Scientist: The target is a winged helix-turn-helix domain-containing protein from Betaproteobacteria.

Target sequence: MTAQNQFDPSDTTKGRQRATLYTDLRKGTVSTIHAREVLGIMSPAARIMELRRQGHKIVTRAARVVDAAGVSHRSAIYELIVGAA

Starting minibinder: SYEDDLEIDFFEGMMAALLEKAGVLLSPKTVRRIAKNMLKELKKNVPGWFSPKIDKKIEKEINEEVERVKERVEKEGLPDEDDQ

Predicted complex (target, then binder):
Amino acid sequence: MTAQNQFDPSDTTKGRQRATLYTDLRKGTVSTIHAREVLGIMSPAARIMELRRQGHKIVTRAARVVDAAGVSHRSAIYELIVGAA
Amino acid sequence: SYEDDLEIDFFEGMMAALLEKAGVLLSPKTVRRIAKNMLKELKKNVPGWFSPKIDKKIEKEINEEVERVKERVEKEGLPDEDDQ
């Protein structure tokens, strides 16, 4: 093997992040702020991209979301469409 | 800034979804870089007044950028080949 990406130390972490994110998506919409502040997922867009490639139907929308400090931001929200599951 | 990063994450997520629908698969790093550039240009042309209705305009701008990226990929191949 000539590329180091096959032994990326974050591969297991990404798998756990995807599983965590998927679990919360089944409960309702998940915002980027929620993913970062509650789930510890700093790059939720990347994990969503990977979940989509695994066949999950996930819609990206914008909404105003309040962070832990009480400040309102425009943030992505992700919604899982559970058509086949 | 923190707000900029949230907006970049949104643009990255929207662009990735639309690129995949168009048959263009790029790394998350490449999509994020494109999203950052698009947001920078958008802020120059739409100075700070984002309303609830702006979401449709943003989707239109993202779709237009996706078409430009698709044409670039088709002409030049994958624009970011970090692994190669």

Colleague: Every structure and outcome here comes from computational prediction, with nothing measured in a lab.

Scientist: Binder Asp9 hydrogen-bonds to target Thr32, Tyr78 and Ala45 and pairs with Arg36; Glu12 lies against Ala45 and Met49; Ile58 grazes Arg74. Should I prioritize Asp9→Pro, Glu12→Leu and Ile58→Pro?

Colleague: No, predicted binding falls sharply, and no reliable complex emerges. Prolines probably disrupt both helices, besides removing Asp9's polar bonds.

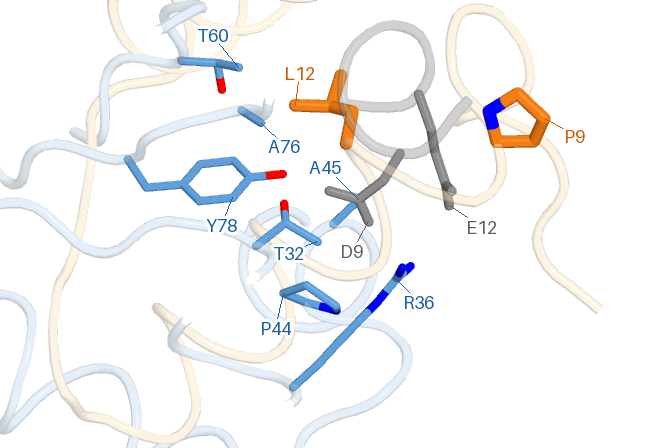
Asp9→Pro and Glu12→Leu overlaid on the earlier pose near Thr32, Arg36 and Ala45, with old side chains gray, new ones orange and target residues blue. Each close-up shows one of several predicted models, with close polar atoms joined by dashes; the text counts only contacts that most of the models share.

Scientist: Is Ile58→Leu alone, at that light contact with target Arg74, a gain or a loss?

Colleague: Seemingly a wash in the model. Leucine finds no lasting partner, but there was little to lose.

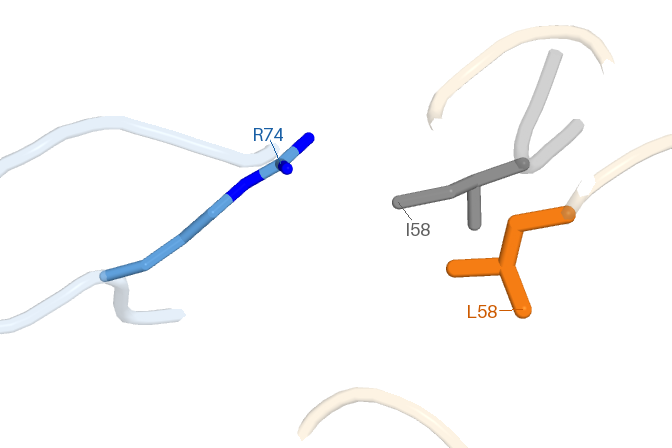
Ile58→Leu beside target Arg74.

Scientist: Phe10, in the first helix, rests on target Arg61, Ala62 and Ala76. Phe10→Ile: keep or toss?

Colleague: Keep; predicted binding improves, making this the incumbent. Isoleucine meets Ala62, Arg74, Ser75 and Ala76. Binder Gly13 gains a backbone hydrogen bond to Thr60, while Asp9 loses its bond to Ala45. The smaller side chain may let the helix settle closer to the target's strands.

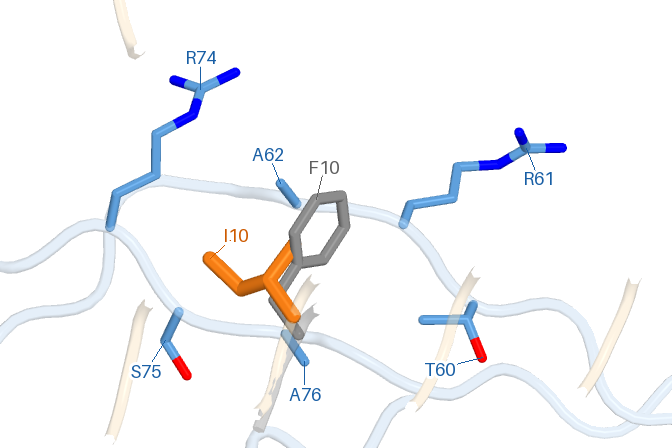
Phe10→Ile among target Ala62, Arg74, Ser75 and Ala76.

Scientist: Met15, on that helix, has no regular target partner. Should I prioritize Met15→Leu?

Colleague: No particular reason; predicted binding is essentially unchanged. Leucine also stays clear of the target.

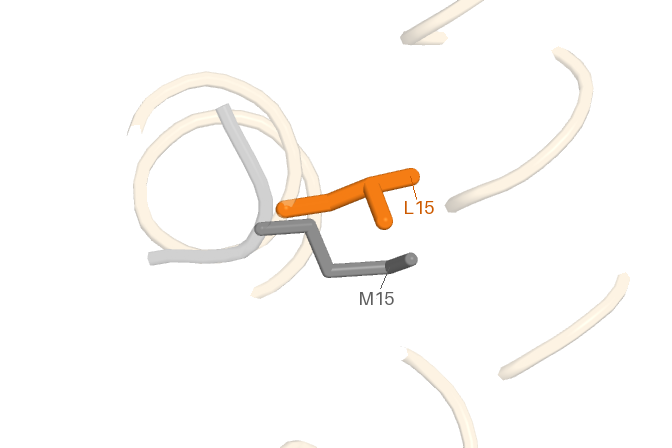
Met15→Leu, with no target residue close enough to draw.

Scientist: Asp5 pairs with target Arg36, Asp9 hydrogen-bonds to Thr32, and loop residue Leu25 brushes Arg53. Would Asp5→Gln, Asp9→Phe and Leu25→Asp be a gain or a loss?

Colleague: Seemingly a heavy loss, with no dependable binding arrangement predicted. Removing acids near Arg36 and inserting a bulky ring could both hurt.

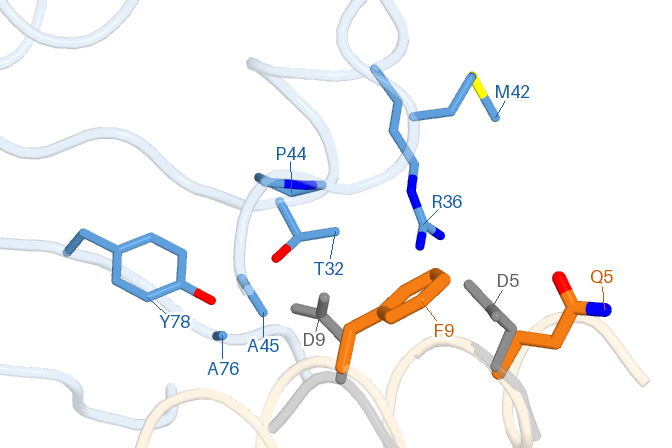
Asp9→Phe and Asp5→Gln overlaid on the earlier pose near target Thr32 and Arg36.

Scientist: And Leu25→His alone, beside target Arg53: keep or toss?

Colleague: Either; predicted binding holds level, so the incumbent stays. Histidine doesn't engage the target, and binder Ile10 and Met14 slip off Ala62 and Thr60 without evident cost.

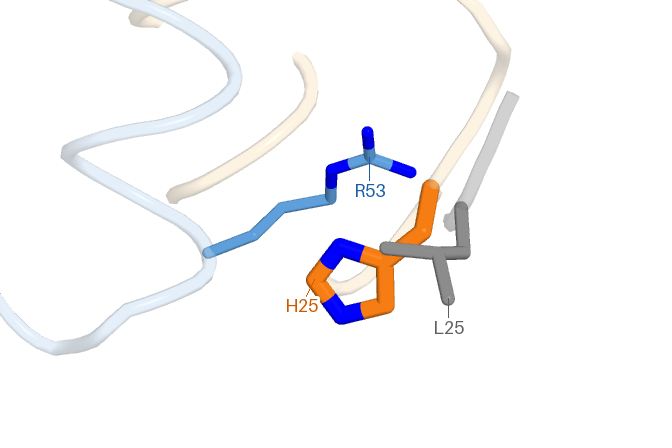
Leu25→His near target Arg53.

Scientist: Binder Pro52, Ile54 and Glu64, in the third helix, make no persistent target contact. Should I prioritize Pro52→Glu, Ile54→Ala and Glu64→Lys?

Colleague: Yes, predicted binding rises greatly, and this becomes the incumbent. Glu52 lies against target Arg64, Ala54 skims Arg74, and Lys64 remains unengaged. Binder Leu6 gains Arg36, and Asp9 trades its Thr32 bond for contact with Ser43 and Pro44, while Tyr2 and Glu3 leave His73. An acid plausibly suits the arginine-rich patch, but no substitution can be credited separately.

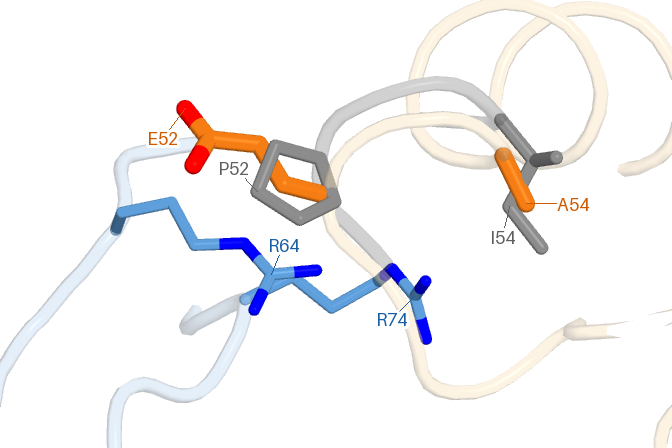
Pro52→Glu and Ile54→Ala near target Arg64 and Arg74, with the old binder overlaid on the new pose.

Scientist: Ile10 now touches target Thr32, Arg74 and Ser75, Phe11 grazes Arg74, and Asp55 forms salt bridges with Arg64 and Arg74. Are Ile10→Val, Phe11→His and Asp55→Glu a gain or a loss?

Colleague: Seemingly a large predicted loss. The binder shifts, none of the new residues holds the target, and Asp5 and Leu6 lose Arg36. Even conservative changes in reach may spoil the fit.

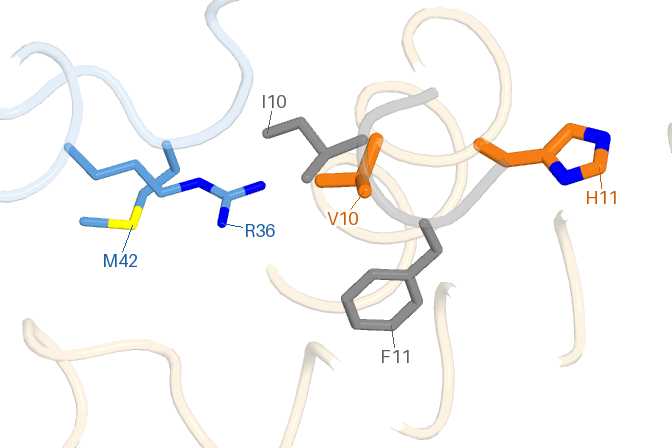
Ile10→Val and Phe11→His with target Arg36 and Met42, the old binder overlaid on the new pose.

Scientist: Asp5 pairs with target Arg36, Glu52 rests on Arg64, and terminal Gln84 makes a backbone hydrogen bond to Lys14. Asp5→Pro, Glu52→Phe and Gln84→Arg: keep or toss?

Colleague: Toss; predicted binding worsens severely. Pro5 only brushes Arg36, Phe52 disengages, and Arg84 grazes target Asp8. Binder Asp9 picks up the Arg36 salt bridge, apparently too little to offset losing those acids.

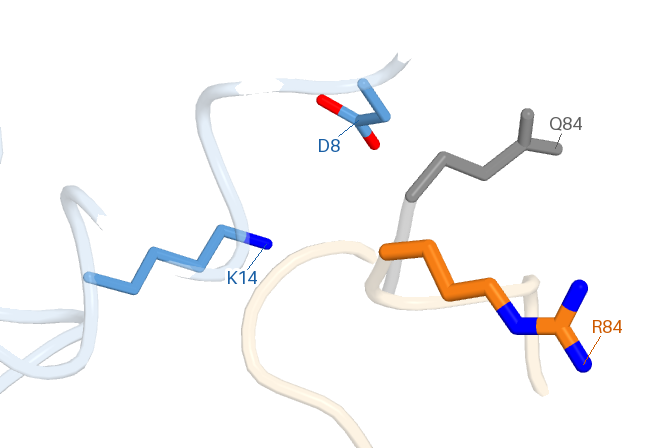
Gln84→Arg near target Asp8 and Lys14.

Scientist: Leu6 nestles among target Ile33, Arg36 and His73, Ile10 meets Thr32, Arg74 and Ser75, and Ile58 leans on Arg74. Should I prioritize Leu6→Gly, Ile10→Phe and Ile58→Leu?

Colleague: No, predicted binding falls. Gly6 scarcely reaches Arg36, Phe10 swaps Thr32 for Ala62, and Leu58 retains Arg74. Earlier, position 10 favored isoleucine and Ile58→Leu was neutral, so I suspect the returning ring and the emptied space at 6.

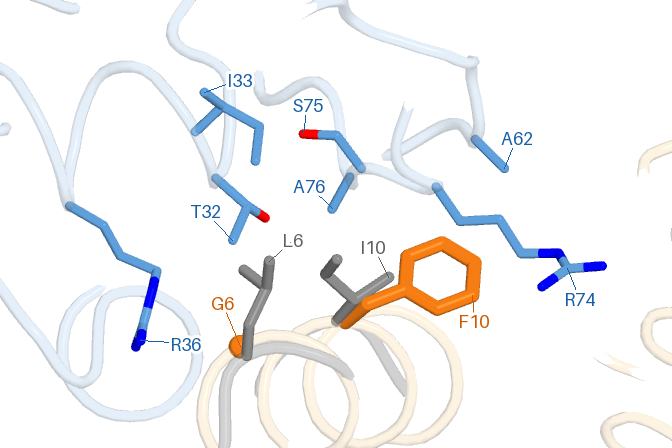
Ile10→Phe and Leu6→Gly near target Ile33, Arg36, Ala62 and Arg74.

Scientist: Glu20, in the first helix, forms a salt bridge with target Arg52. Is Glu20→Tyr a gain or a loss?

Colleague: Seemingly a major loss; no credible complex is predicted. Tyrosine cannot replace the charge pairing, and its bulk may also interfere.

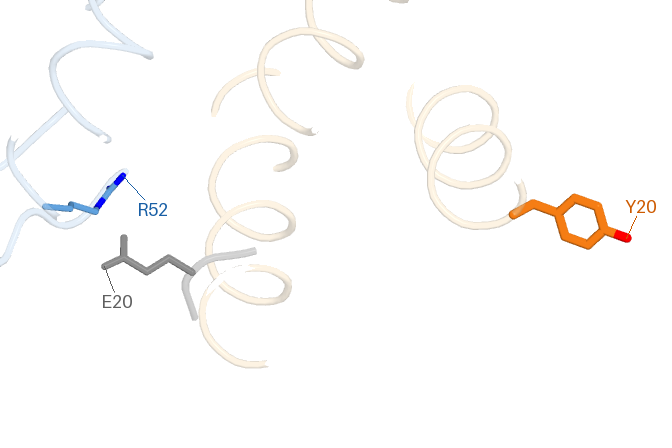
Glu20→Tyr overlaid on the earlier pose beside target Arg52.

Scientist: Glu12 touches target Ala45 and Met49, second-helix Val31 touches Met49, and Ala54 skims Arg74. Glu12→Leu, Val31→Ile and Ala54→Leu: keep or toss?

Colleague: Toss; predicted binding drops steeply. Each keeps its partners, so local contacts don't explain it. Added bulk may displace the first helix, since Leu6 loses Arg36 and Asp9 loses Ser43 and its Ala45 bond.

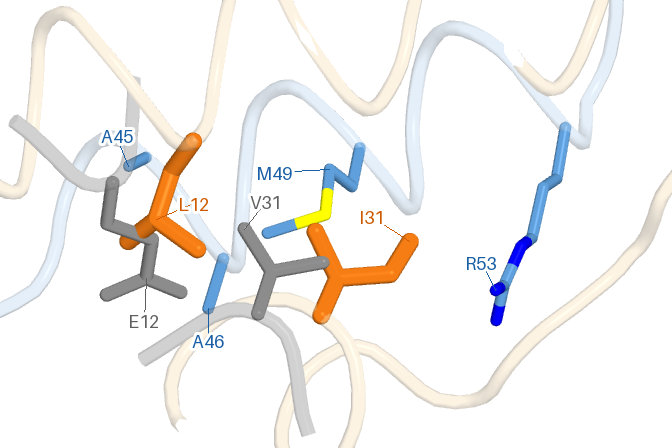
Glu12→Leu and Val31→Ile near target Ala45, Ala46 and Met49.

Scientist: Glu12 has those same partners, Met14 brushes target Thr60, Ala62 and Ala76, and Leu25 is unengaged. Should I prioritize Glu12→Gln, Met14→Glu and Leu25→Phe?

Colleague: Yes, predicted binding rises, giving a new incumbent. Gln12 retains Ala45 and Met49, Glu14 forms a salt bridge with Arg74, and Phe25 stays unengaged. Arg74 gains contact with binder Asp55 but loses Ile10 and its backbone bonds from Trp49 and Ser51. The new charge pair might help, though these substitutions arrive together.

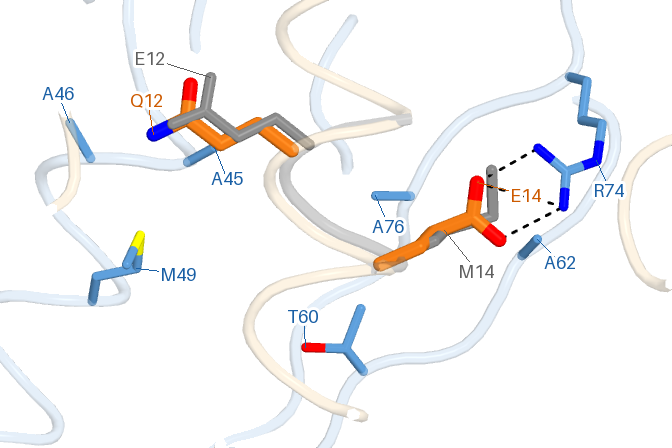
Glu12→Gln and Met14→Glu near target Ala45, Met49 and Arg74.

Scientist: Tyr2 grazes target Arg36, loop residue Ser27 grazes Met49, and Glu52 rests on Arg64. Are Tyr2→Trp, Ser27→Ile and Glu52→Asn a gain or a loss?

Colleague: Seemingly a big predicted loss. Trp2 and Ile27 add only glancing contacts with Met42 and Arg53, respectively, and Asn52 hardly reaches Arg64. Losing that acid may matter, as may Leu6 leaving Arg36.

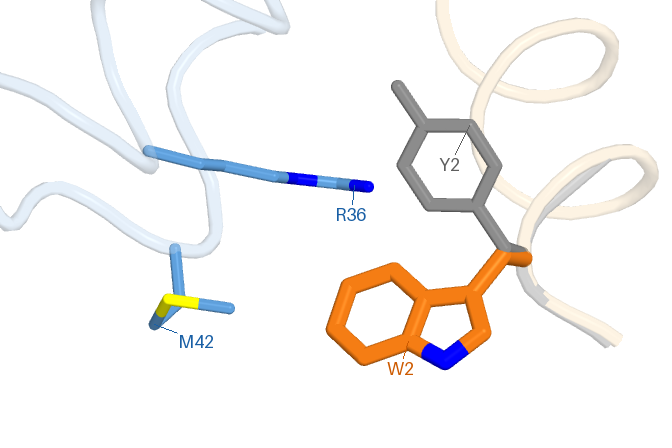
Tyr2→Trp near target Arg36 and Met42, with the old binder overlaid on the new pose.

Scientist: Besides Tyr2 near target Arg36, Asp9 sits against Ser43 and Pro44 and hydrogen-bonds to Ala45's backbone, and Ile10 meets Thr32 and Ser75. Tyr2→Ala, Asp9→Ser and Ile10→Trp: keep or toss?

Colleague: Toss; predicted binding is much weaker. Ala2 and Ser9 make only faint contacts, while Trp10 spreads across Ala62, Arg74, Ser75 and Ala76. Binder Glu14 loses its salt bridge, and Glu3 approaches the like-charged target Asp67. Perhaps the large ring shifts a helix that serine anchors poorly.

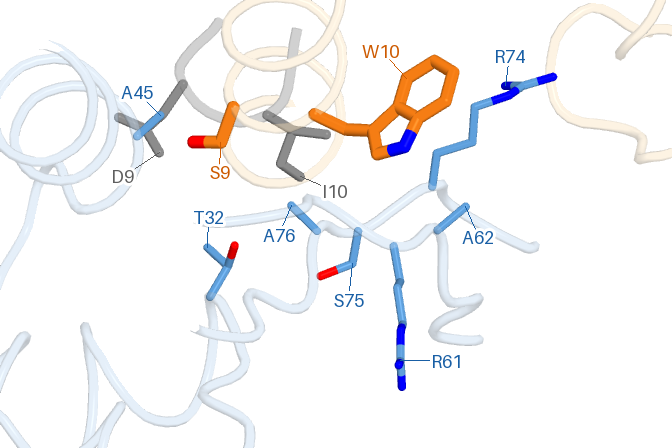
Ile10→Trp and Asp9→Ser near target Thr32, Ala45, Ala62 and Arg74.

Scientist: Glu14 pairs with target Arg74. Should I prioritize Glu14→Leu?

Colleague: No particular reason; predicted binding is about the same, and the incumbent stays. Leucine settles on Ala62 and Ala76, while binder Ile10 and Trp49 regain Arg74. These contacts may compensate, so the salt bridge looks dispensable.

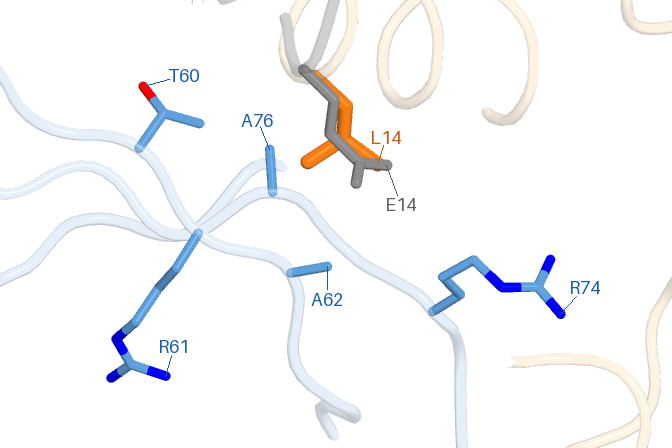
Glu14→Leu near target Ala62, Arg74 and Ala76.

Scientist: Which design comes out best?

Colleague: The incumbent, carrying Phe10→Ile, Glu12→Gln, Met14→Glu, Leu25→Phe, Pro52→Glu, Ile54→Ala and Glu64→Lys. It is predicted to bind far better than the start, with a confidently modelled interface.

Its sequence: SYEDDLEIDIFQGEMAALLEKAGVFLSPKTVRRIAKNMLKELKKNVPGWFSEKADKKIEKEINKEVERVKERVEKEGLPDEDDQ

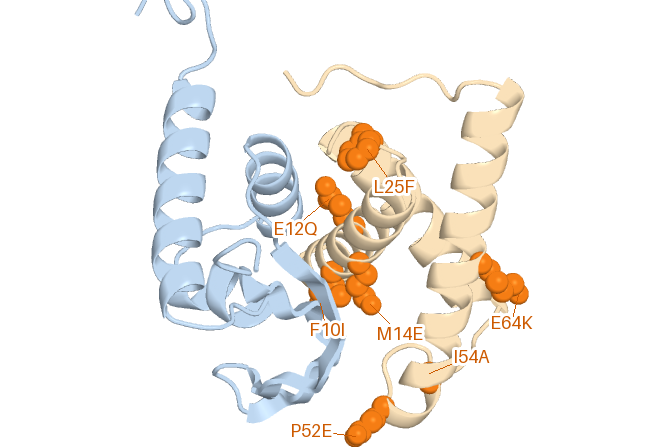
The final complex, with the target pale blue, the binder pale orange and side chains that differ from the start as orange spheres.

Scientist: What does this target want from a binder?

Colleague: The predictions favor a closely seated first helix, with Leu6 against target Ile33, Arg36 and His73, Asp9 bonded to Ala45's backbone, and isoleucine rather than an aromatic ring at 10. Binder Gln12, Ala16, Pro28 and Val31 surround target Met49 with modest, uncharged side chains. Acids are favored at 52 and 55, facing target Arg64 and Arg74, and at 20, although the final model shows no firm contact there. Positions 14, 15, 25 and 58 tolerate some change.

The predictions discourage tyrosine at 20. Less certainly, because these changes came in groups, they also discourage new prolines within helices, removing the acids at 5, 9 or 52, and adding bulk around Met49.